Shaping a minibinder against a hydrogenase maturation protease

Our target is a hydrogenase maturation protease from Anaerolineae, possibly just one domain of the protein.

Here is its sequence: MPSKTDGTFFKQMKSTLLIGYGNPDRGDDGVAWHMLNLVLKENGSKEDDLFSSDILHVREGLDIWFNFQLLPEMAETVAAYERVIFIDAHTGEVKEEISLVRVEPQFQNSPLTHHFNPPSCLALAQSLTGKYPEAWLLSVRGYQFAFSRDLTSQTRALVEKAWQLLSEEFFA

The site combines helices and loops. The helices contribute P72, E73, L124, S127 and L128, a largely nonpolar surface with an acidic edge. The loops supply N23, D25, R26, F68, Q69, L71 and the stretch from P111 to F116.

We start from this 76-residue minibinder: MRRERRRESSRDRRVKEVLAYLLAFLKRLRNFLIPPEKSHGDDDSDFYQFFIQFLSIMIVIVMIELRRHREREREQ

Computed backbone of the complex, before any changes:
């Protein structure tokens, strides 16, 4: 019996969580915070909600989550989504000013000397729940990291371009 | 047999309760150190960041151990 509005309707959408992290008081390290605020503004929401560190429901199929850094307890929640896109800044580790790459689960070798990272988050999700989402890391080049809430004009342009890229790749 | 199962189940439940308490305590302590609204300098931020990383590792260890005890309880 062809269903009018049931499970068939939800087959057209992957539940997606955008997880942004970084310190928005350190200049271009605030890439993720500024991008998630852009997403909220485009959907008629307030910026102040991001500092609550709660998951915000932006629209059907799209949630966002901001933290100053990735935390291990986020892993179980991450496993509940069909797709997760991690968003952070980079300092030139890669050639591209905007890098979007697939992430697979992998525990870190030196966890005391490195921040909890997306591969570790997926590995923990897999360990705790037996599953992990389709995952990507979007990294945007930062140029200045001094104490400032503002992005450089170059990084601000990259943030806008990166959101457009995500929209075309996953939400079009 | 029945008495031995009860003693083992009771011990496992107490260990699980201690691990859950420890997990909640470590999270509370780590969250106290996260400085999203602090106006400390870079040196102070790096110092706190080291302890946050240490506590996060402890949290992962406790999370994995707690899961291991939940699996043992399920298997009897």
């Amino acid at each position: 019996m062809p269903s009018k509005t049931d499970g068939t309707f939800f087959k057209q959408m992957k539940s997606t969580l955008l997880i942004g992290y970084g310190n928005p008081d350190r200049g271009d390290d605030g890439v993720a915070w500024h991008m998630l605020n852009l997403v909220l503004k485009e959907n008629g929401s307030k910026e102040d909600d991001l500092f609550s560190s709660d998951i915000l429901h932006v629209r059907e199929g799209l949630d966002i989550w901001f933290n100053f850094q990735l935390l291990p307890e986020m892993a179980e929640t991450v496993a509940a989504y069909e797709r997760v896109i991690f968003i952070d800044a980079h300092t030139g580790e890669v050639k591209e000013e905007i890098s979007l790459v697939r992430v697979e689960p992998q525990f870190q070798n030196s966890p005391l000397t490195h921040h909890f990272n997306p591969p570790s988050c997926l590995a923990l999700a897999q360990s705790l729940t037996g599953k992990y989402p389709e995952a990507w890391l979007l990294s945007v080049r930062g140029y200045q990291f001094a104490f400032s809430r503002d992005l450089t004009s170059q990084t601000r342009a990259l943030v806008e371009k990166a959101w457009q890229l995500l929209s075309e790749e996953f939400f079009a | 047999m029945r008495r031995e199962r009860r003693r083992e189940s009771s011990r496992d439940r107490r260990v699980k309760e201690v691990l859950a308490y420890l997990l909640a305590f470590l999270k509370r302590l780590r969250n106290f150190l996260i400085p999203p609204e602090k106006s400390h300098g870079d040196d102070d931020s790096d110092f706190y960041q080291f302890f946050i990383q240490f506590l996060s590792i402890m949290i992962v260890i406790v999370m994995i151990e707690l899961r291991r005890h939940r699996e043992r309880e399920r298997e009897q």

The binder's first helix presents K27 and R30 to the target's E73, and a loop follows, carrying P36 and D42. Its second helix runs across the site from Q49 to R67. Every structure and outcome here is computed, so we are discussing predictions of binding, with nothing measured. Each design mutates the best one so far, which we call the incumbent.

We begin with Q49→L, whose predicted effect is reduced target engagement relative to the incumbent. Q49, on the binder's second helix, hydrogen bonds to the target's Q69 and rests against H115. With leucine, the model finds no convincing placement for the binder. Leucine cannot make that hydrogen bond, which may be the reason.

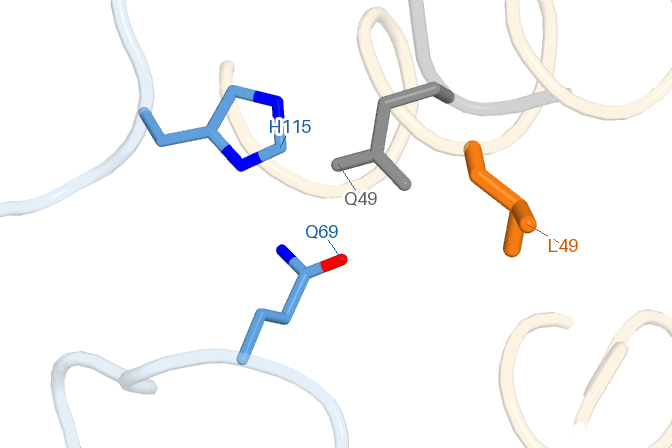
Q49→L overlaid on the earlier pose near the target's Q69 and H115, with the old side chain gray, the new one orange and target residues blue. Each close-up shows one of several predicted models, with close polar atoms joined by dashes; the text goes by what most predictions agree on, which may be fewer bonds.

F54→R in the binder is likely a poorer binder than the incumbent. F54, on the same helix, only grazes the target's L112, yet arginine leaves the docking uncertain. A charge may be unwelcome beside that leucine, though so light a contact explains little.

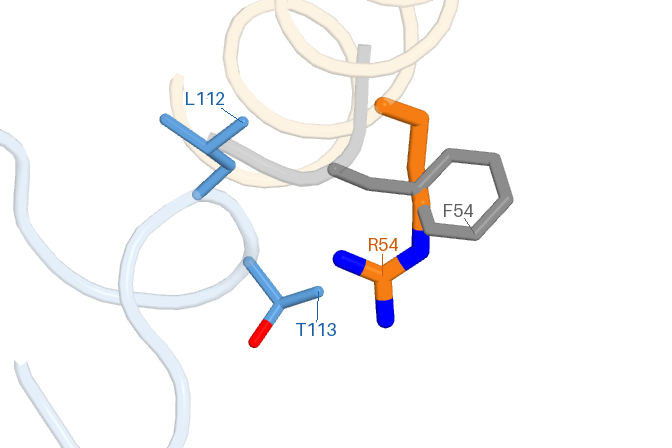
F54→R beside the target's L112 and T113.

Here's what Q53→I does: it lowers predicted affinity. The binder's Q53, also on the second helix, brushes the target loop from L112 to H115, and with isoleucine no reliable complex emerges. Loops often expose backbone polar groups, which a hydrocarbon side chain would cover without satisfying.

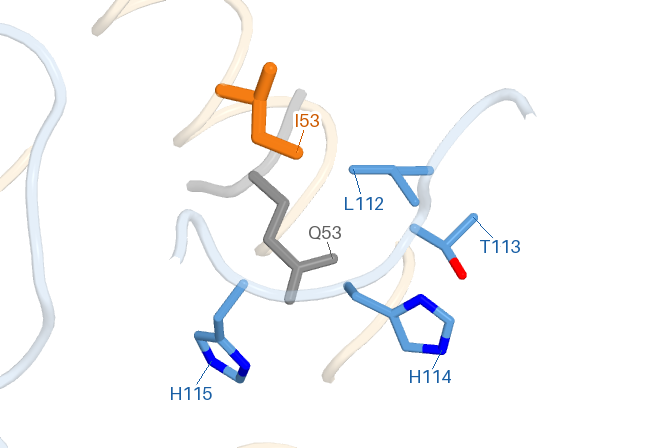
Q53→I with the target's L112, T113, H114 and H115.

The complex with the I34→Y + I59→V variant is predicted to be less tight than the incumbent's. I34, in the binder's loop, skims the target's L71, while I59, on the second helix, skims P72 and E73. One side chain grows, the other shrinks, and the pose becomes doubtful. These marginal contacts don't tell us why.

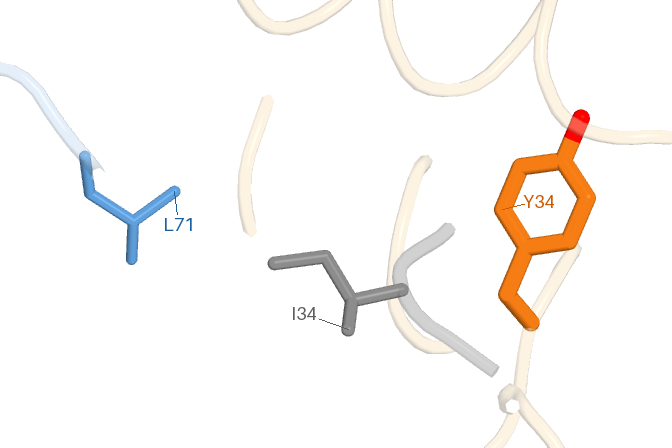
I34→Y overlaid on the earlier pose near the target's L71.

The Q49→M + I52→L form is expected to grip the target less tightly. Methionine gives up the amide that bonds to the target's Q69, and leucine reshapes a helical neighbor that hardly reaches that residue. The model cannot place this variant with confidence. That fits a polar requirement at 49, although position 52 could contribute.

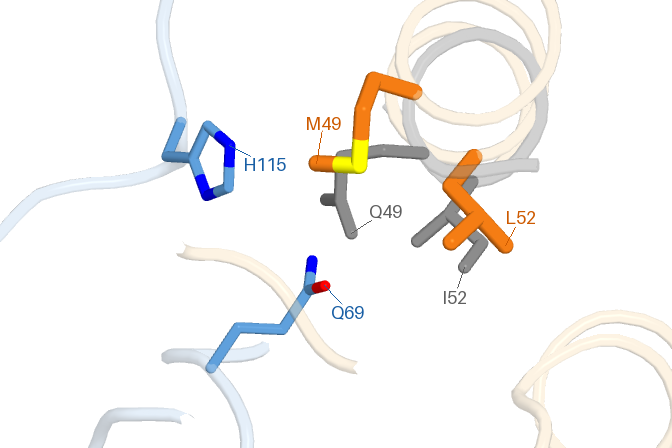
Q49→M + I52→L overlaid on the earlier pose near the target's Q69 and H115.

With R30→Y + I52→S, predicted engagement falls below the incumbent's. The binder's R30 lies against the target's L71 and forms a salt bridge with E73. Tyrosine has no positive charge to offer, and serine shrinks the side chain near the target's Q69. No dependable pose remains, and either mutation could be responsible.

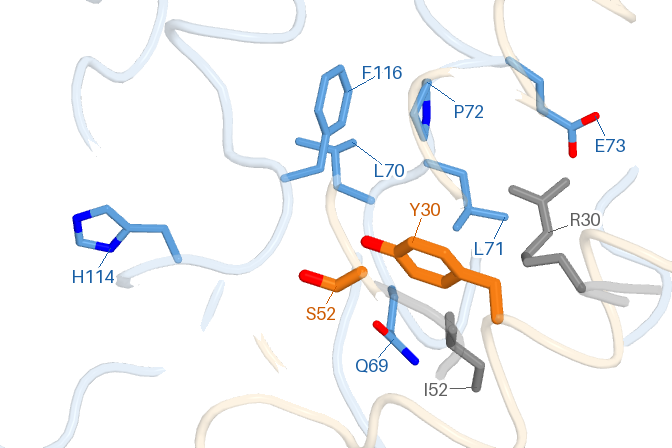
R30→Y + I52→S with target residues including Q69, L71 and E73.

R30→W + D42→E likely makes a poorer binder. Tryptophan puts a bulky, neutral ring where the binder paired with the target's E73. In the binder's loop, glutamate keeps the charge of D42 but lengthens its reach, possibly disturbing its salt bridge to the target's R26. The docking is unresolved, so we see no replacement contacts.

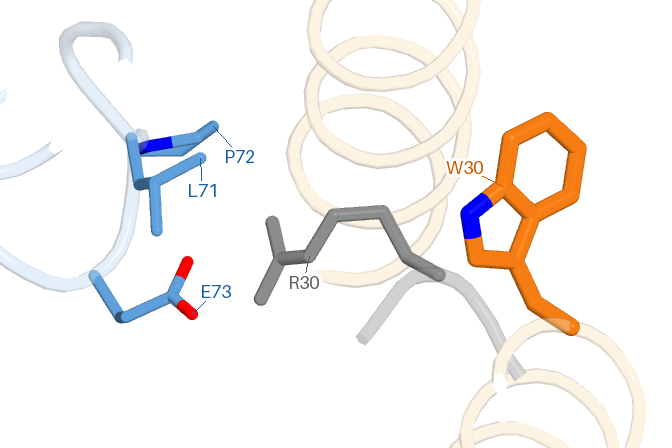
R30→W overlaid on the earlier pose near the target's L71, P72 and E73.

What does I34→K + V60→N do? It lowers computed affinity. The binder's V60 nestles against the target's P72 and L124, an awkward setting for a polar amide, while lysine adds charge to the loop near the target's L71. Both mutations bring polarity to nonpolar surface, which may be why the binder finds no settled position.

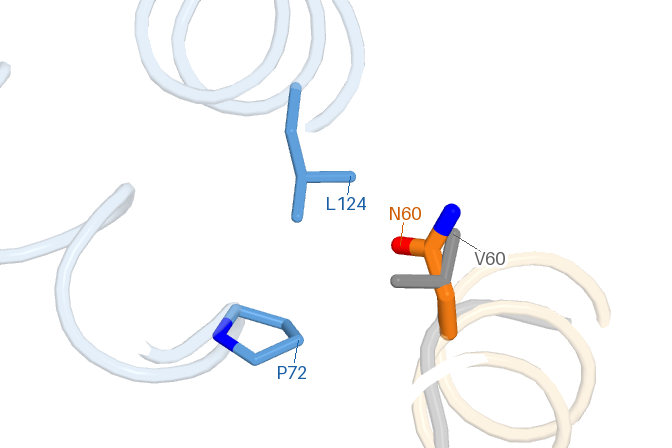
V60→N overlaid on the earlier pose near the target's P72 and L124.

The R30→T + D42→N variant is modelled as binding less tightly than the incumbent. It removes the charges that pair with the target's E73 and R26, and no trustworthy pose is found. Lost electrostatic attraction is a plausible cause, though we cannot divide the blame between the positions.

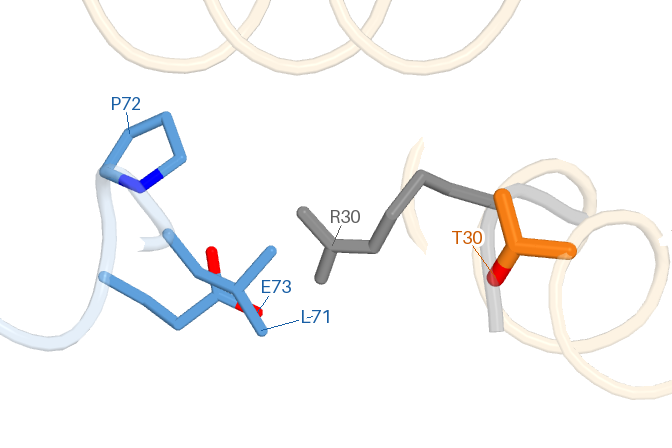
R30→T overlaid on the earlier pose near the target's L71, P72 and E73.

The M63→Y + R67→T form has a weaker predicted grip. Toward the end of the binder's second helix, M63 lies over the target's P72 and E73, and R67 leans on L128. With the mutations, the placement is unclear. A rigid ring may fit less readily than flexible methionine, or threonine may be too short.

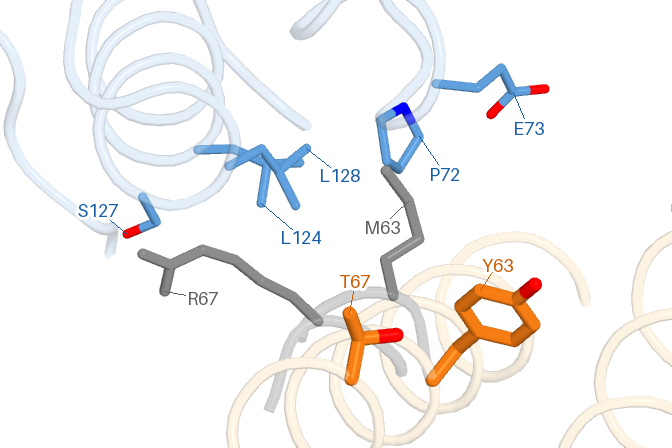
M63→Y + R67→T overlaid on the earlier pose near the target's P72, E73, L124, S127 and L128.

For Q53→N, predicted target engagement improves, and this design becomes the incumbent. Where glutamine only brushed the target loop, asparagine hydrogen bonds to the backbone of L112 and H114 and sits against L112. Being one carbon shorter apparently puts the amide at the right distance, while isoleucine had no amide to offer. Elsewhere, the binder's Q49 gains a hydrogen bond to the target's H115, its F50 meets L112, and its R67 meets T129.

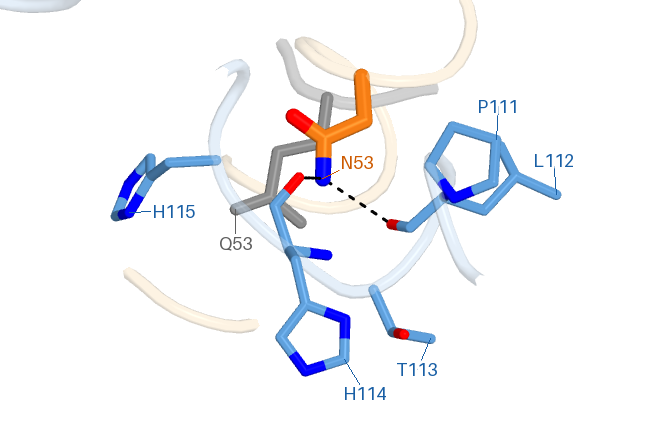
Q53→N with the target loop from P111 to H115.

I64→L + R67→K is likely a better binder than the incumbent, and both mutations join N53. On the second helix, I64 scarcely reached the target's L128, whereas leucine settles against L124. In the N53 design, R67 had a salt bridge to the target's E76, a hydrogen bond to the L128 backbone, and packing with L128 and T129. Lysine simply lies along S127 and L128, and the binder's M63 now reaches L128 too. Better packing may outweigh the lost polar bonds, but neither mutation is tested alone.

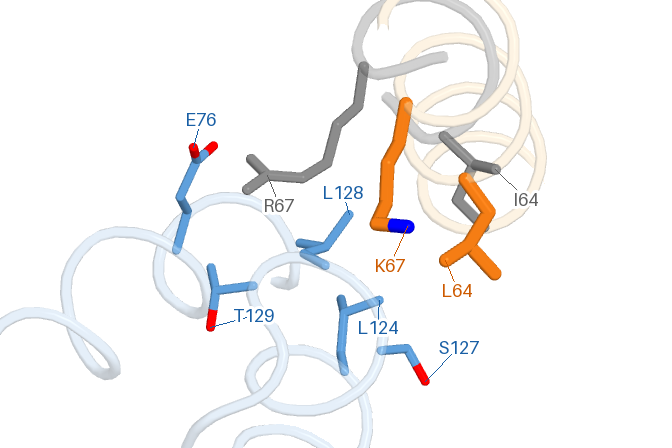
I64→L + R67→K with the target's E76, L124, S127, L128 and T129.

Here's what R30→M + N53→Q does: it lowers predicted affinity sharply. Methionine cannot form the salt bridge to the target's E73, and glutamine undoes the shortening that brought backbone bonds to L112 and H114. The model no longer docks the binder convincingly. The starting design docked with Q53, which casts suspicion on position 30 without isolating it.

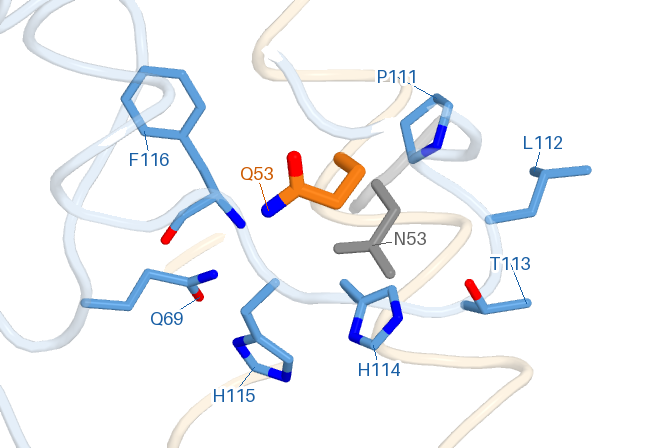
R30→M + N53→Q, focusing on N53→Q with the target's Q69 and P111 through F116.

The P36→E variant is predicted to bind about as tightly as the incumbent, which stays. Proline in the binder's loop rested on the target's F68, while glutamate makes no lasting contact. The binder's K38 now touches N23 and F68, so the loop seems able to compensate.

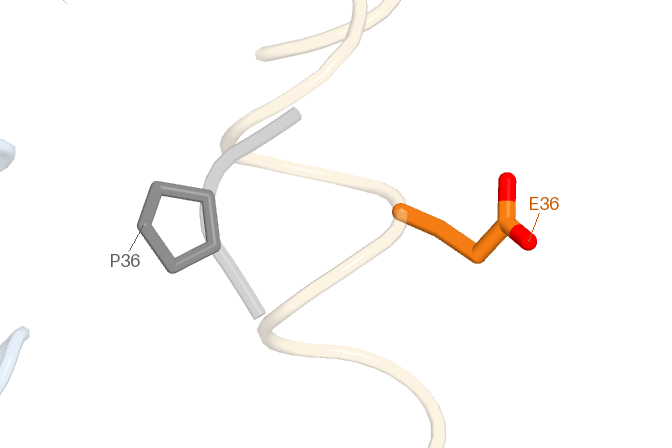
P36→E, with the old binder overlaid on the new pose and no target residue near enough to draw.

The S56→N + I57→V form is predicted to grip more tightly, and it takes over as incumbent. In the middle of the second helix, asparagine lies against the target's P72, as serine did. Valine keeps isoleucine's contact with P111 but gives up L112. The contacts don't explain the gain, and we cannot credit either mutation separately.

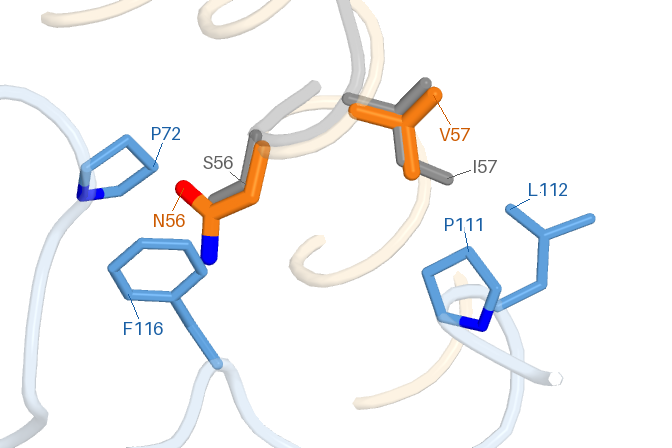
S56→N + I57→V with the target's P72, P111, L112 and F116.

With S39→V, predicted engagement is comparable to the incumbent's, so we keep serine. It only grazed the target's N23 and R26, and valine holds no consistent contact. The binder's loop trades partners instead: P35 replaces P36 on the target's F68, I34 meets Q69, and E37 hydrogen bonds to N23.

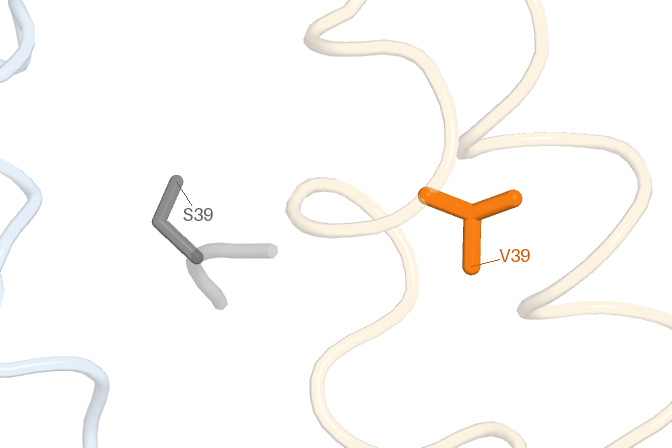
S39→V, with the old binder overlaid on the new pose and no target residue near enough to draw.

The best design overall therefore carries Q53→N + S56→N + I57→V + I64→L + R67→K, all on the second helix. It is predicted to bind far better than the start, and its interface is modelled with confidence.

Here is its sequence: MRRERRRESSRDRRVKEVLAYLLAFLKRLRNFLIPPEKSHGDDDSDFYQFFINFLNVMIVIVMLELKRHREREREQ

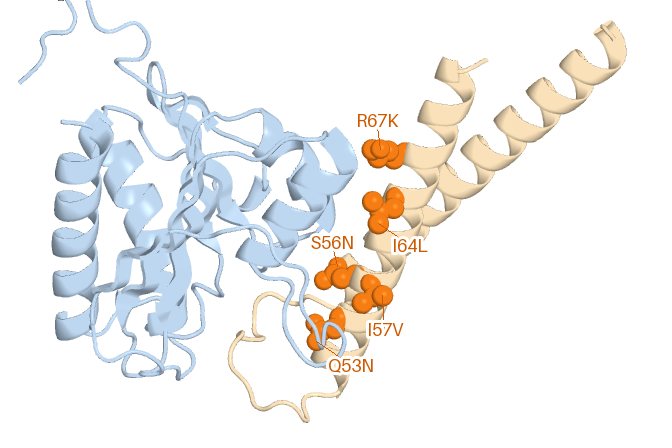
The final complex, with the target pale blue, the binder pale orange and side chains that differ from the start as orange spheres.

So what does this target want? The predictions favor amides facing its loops: the binder's Q49 for the target's Q69 and H115, and the short N53 for the backbone of L112 and H114. Nearby, the binder's F50, F54 and V57 cover the target's L112 and P111. Over the target's P72, L124 and L128, they favor aliphatic side chains at binder positions 59, 60, 63 and 64, flanked by N56 and the long K67. On the first helix, K27 and R30 face the target's E73, and a positive charge at 30 looks worth keeping, although it was only ever changed alongside another mutation.

The predictions argue against nonpolar replacements at binder positions 49 and 53, and against arginine at 54. More tentatively, since the evidence comes from paired mutations, they discourage polarity at 60, a ring at 63 and a short side chain at 67. Loop positions 36 and 39 tolerate the changes tried, with no predicted gain.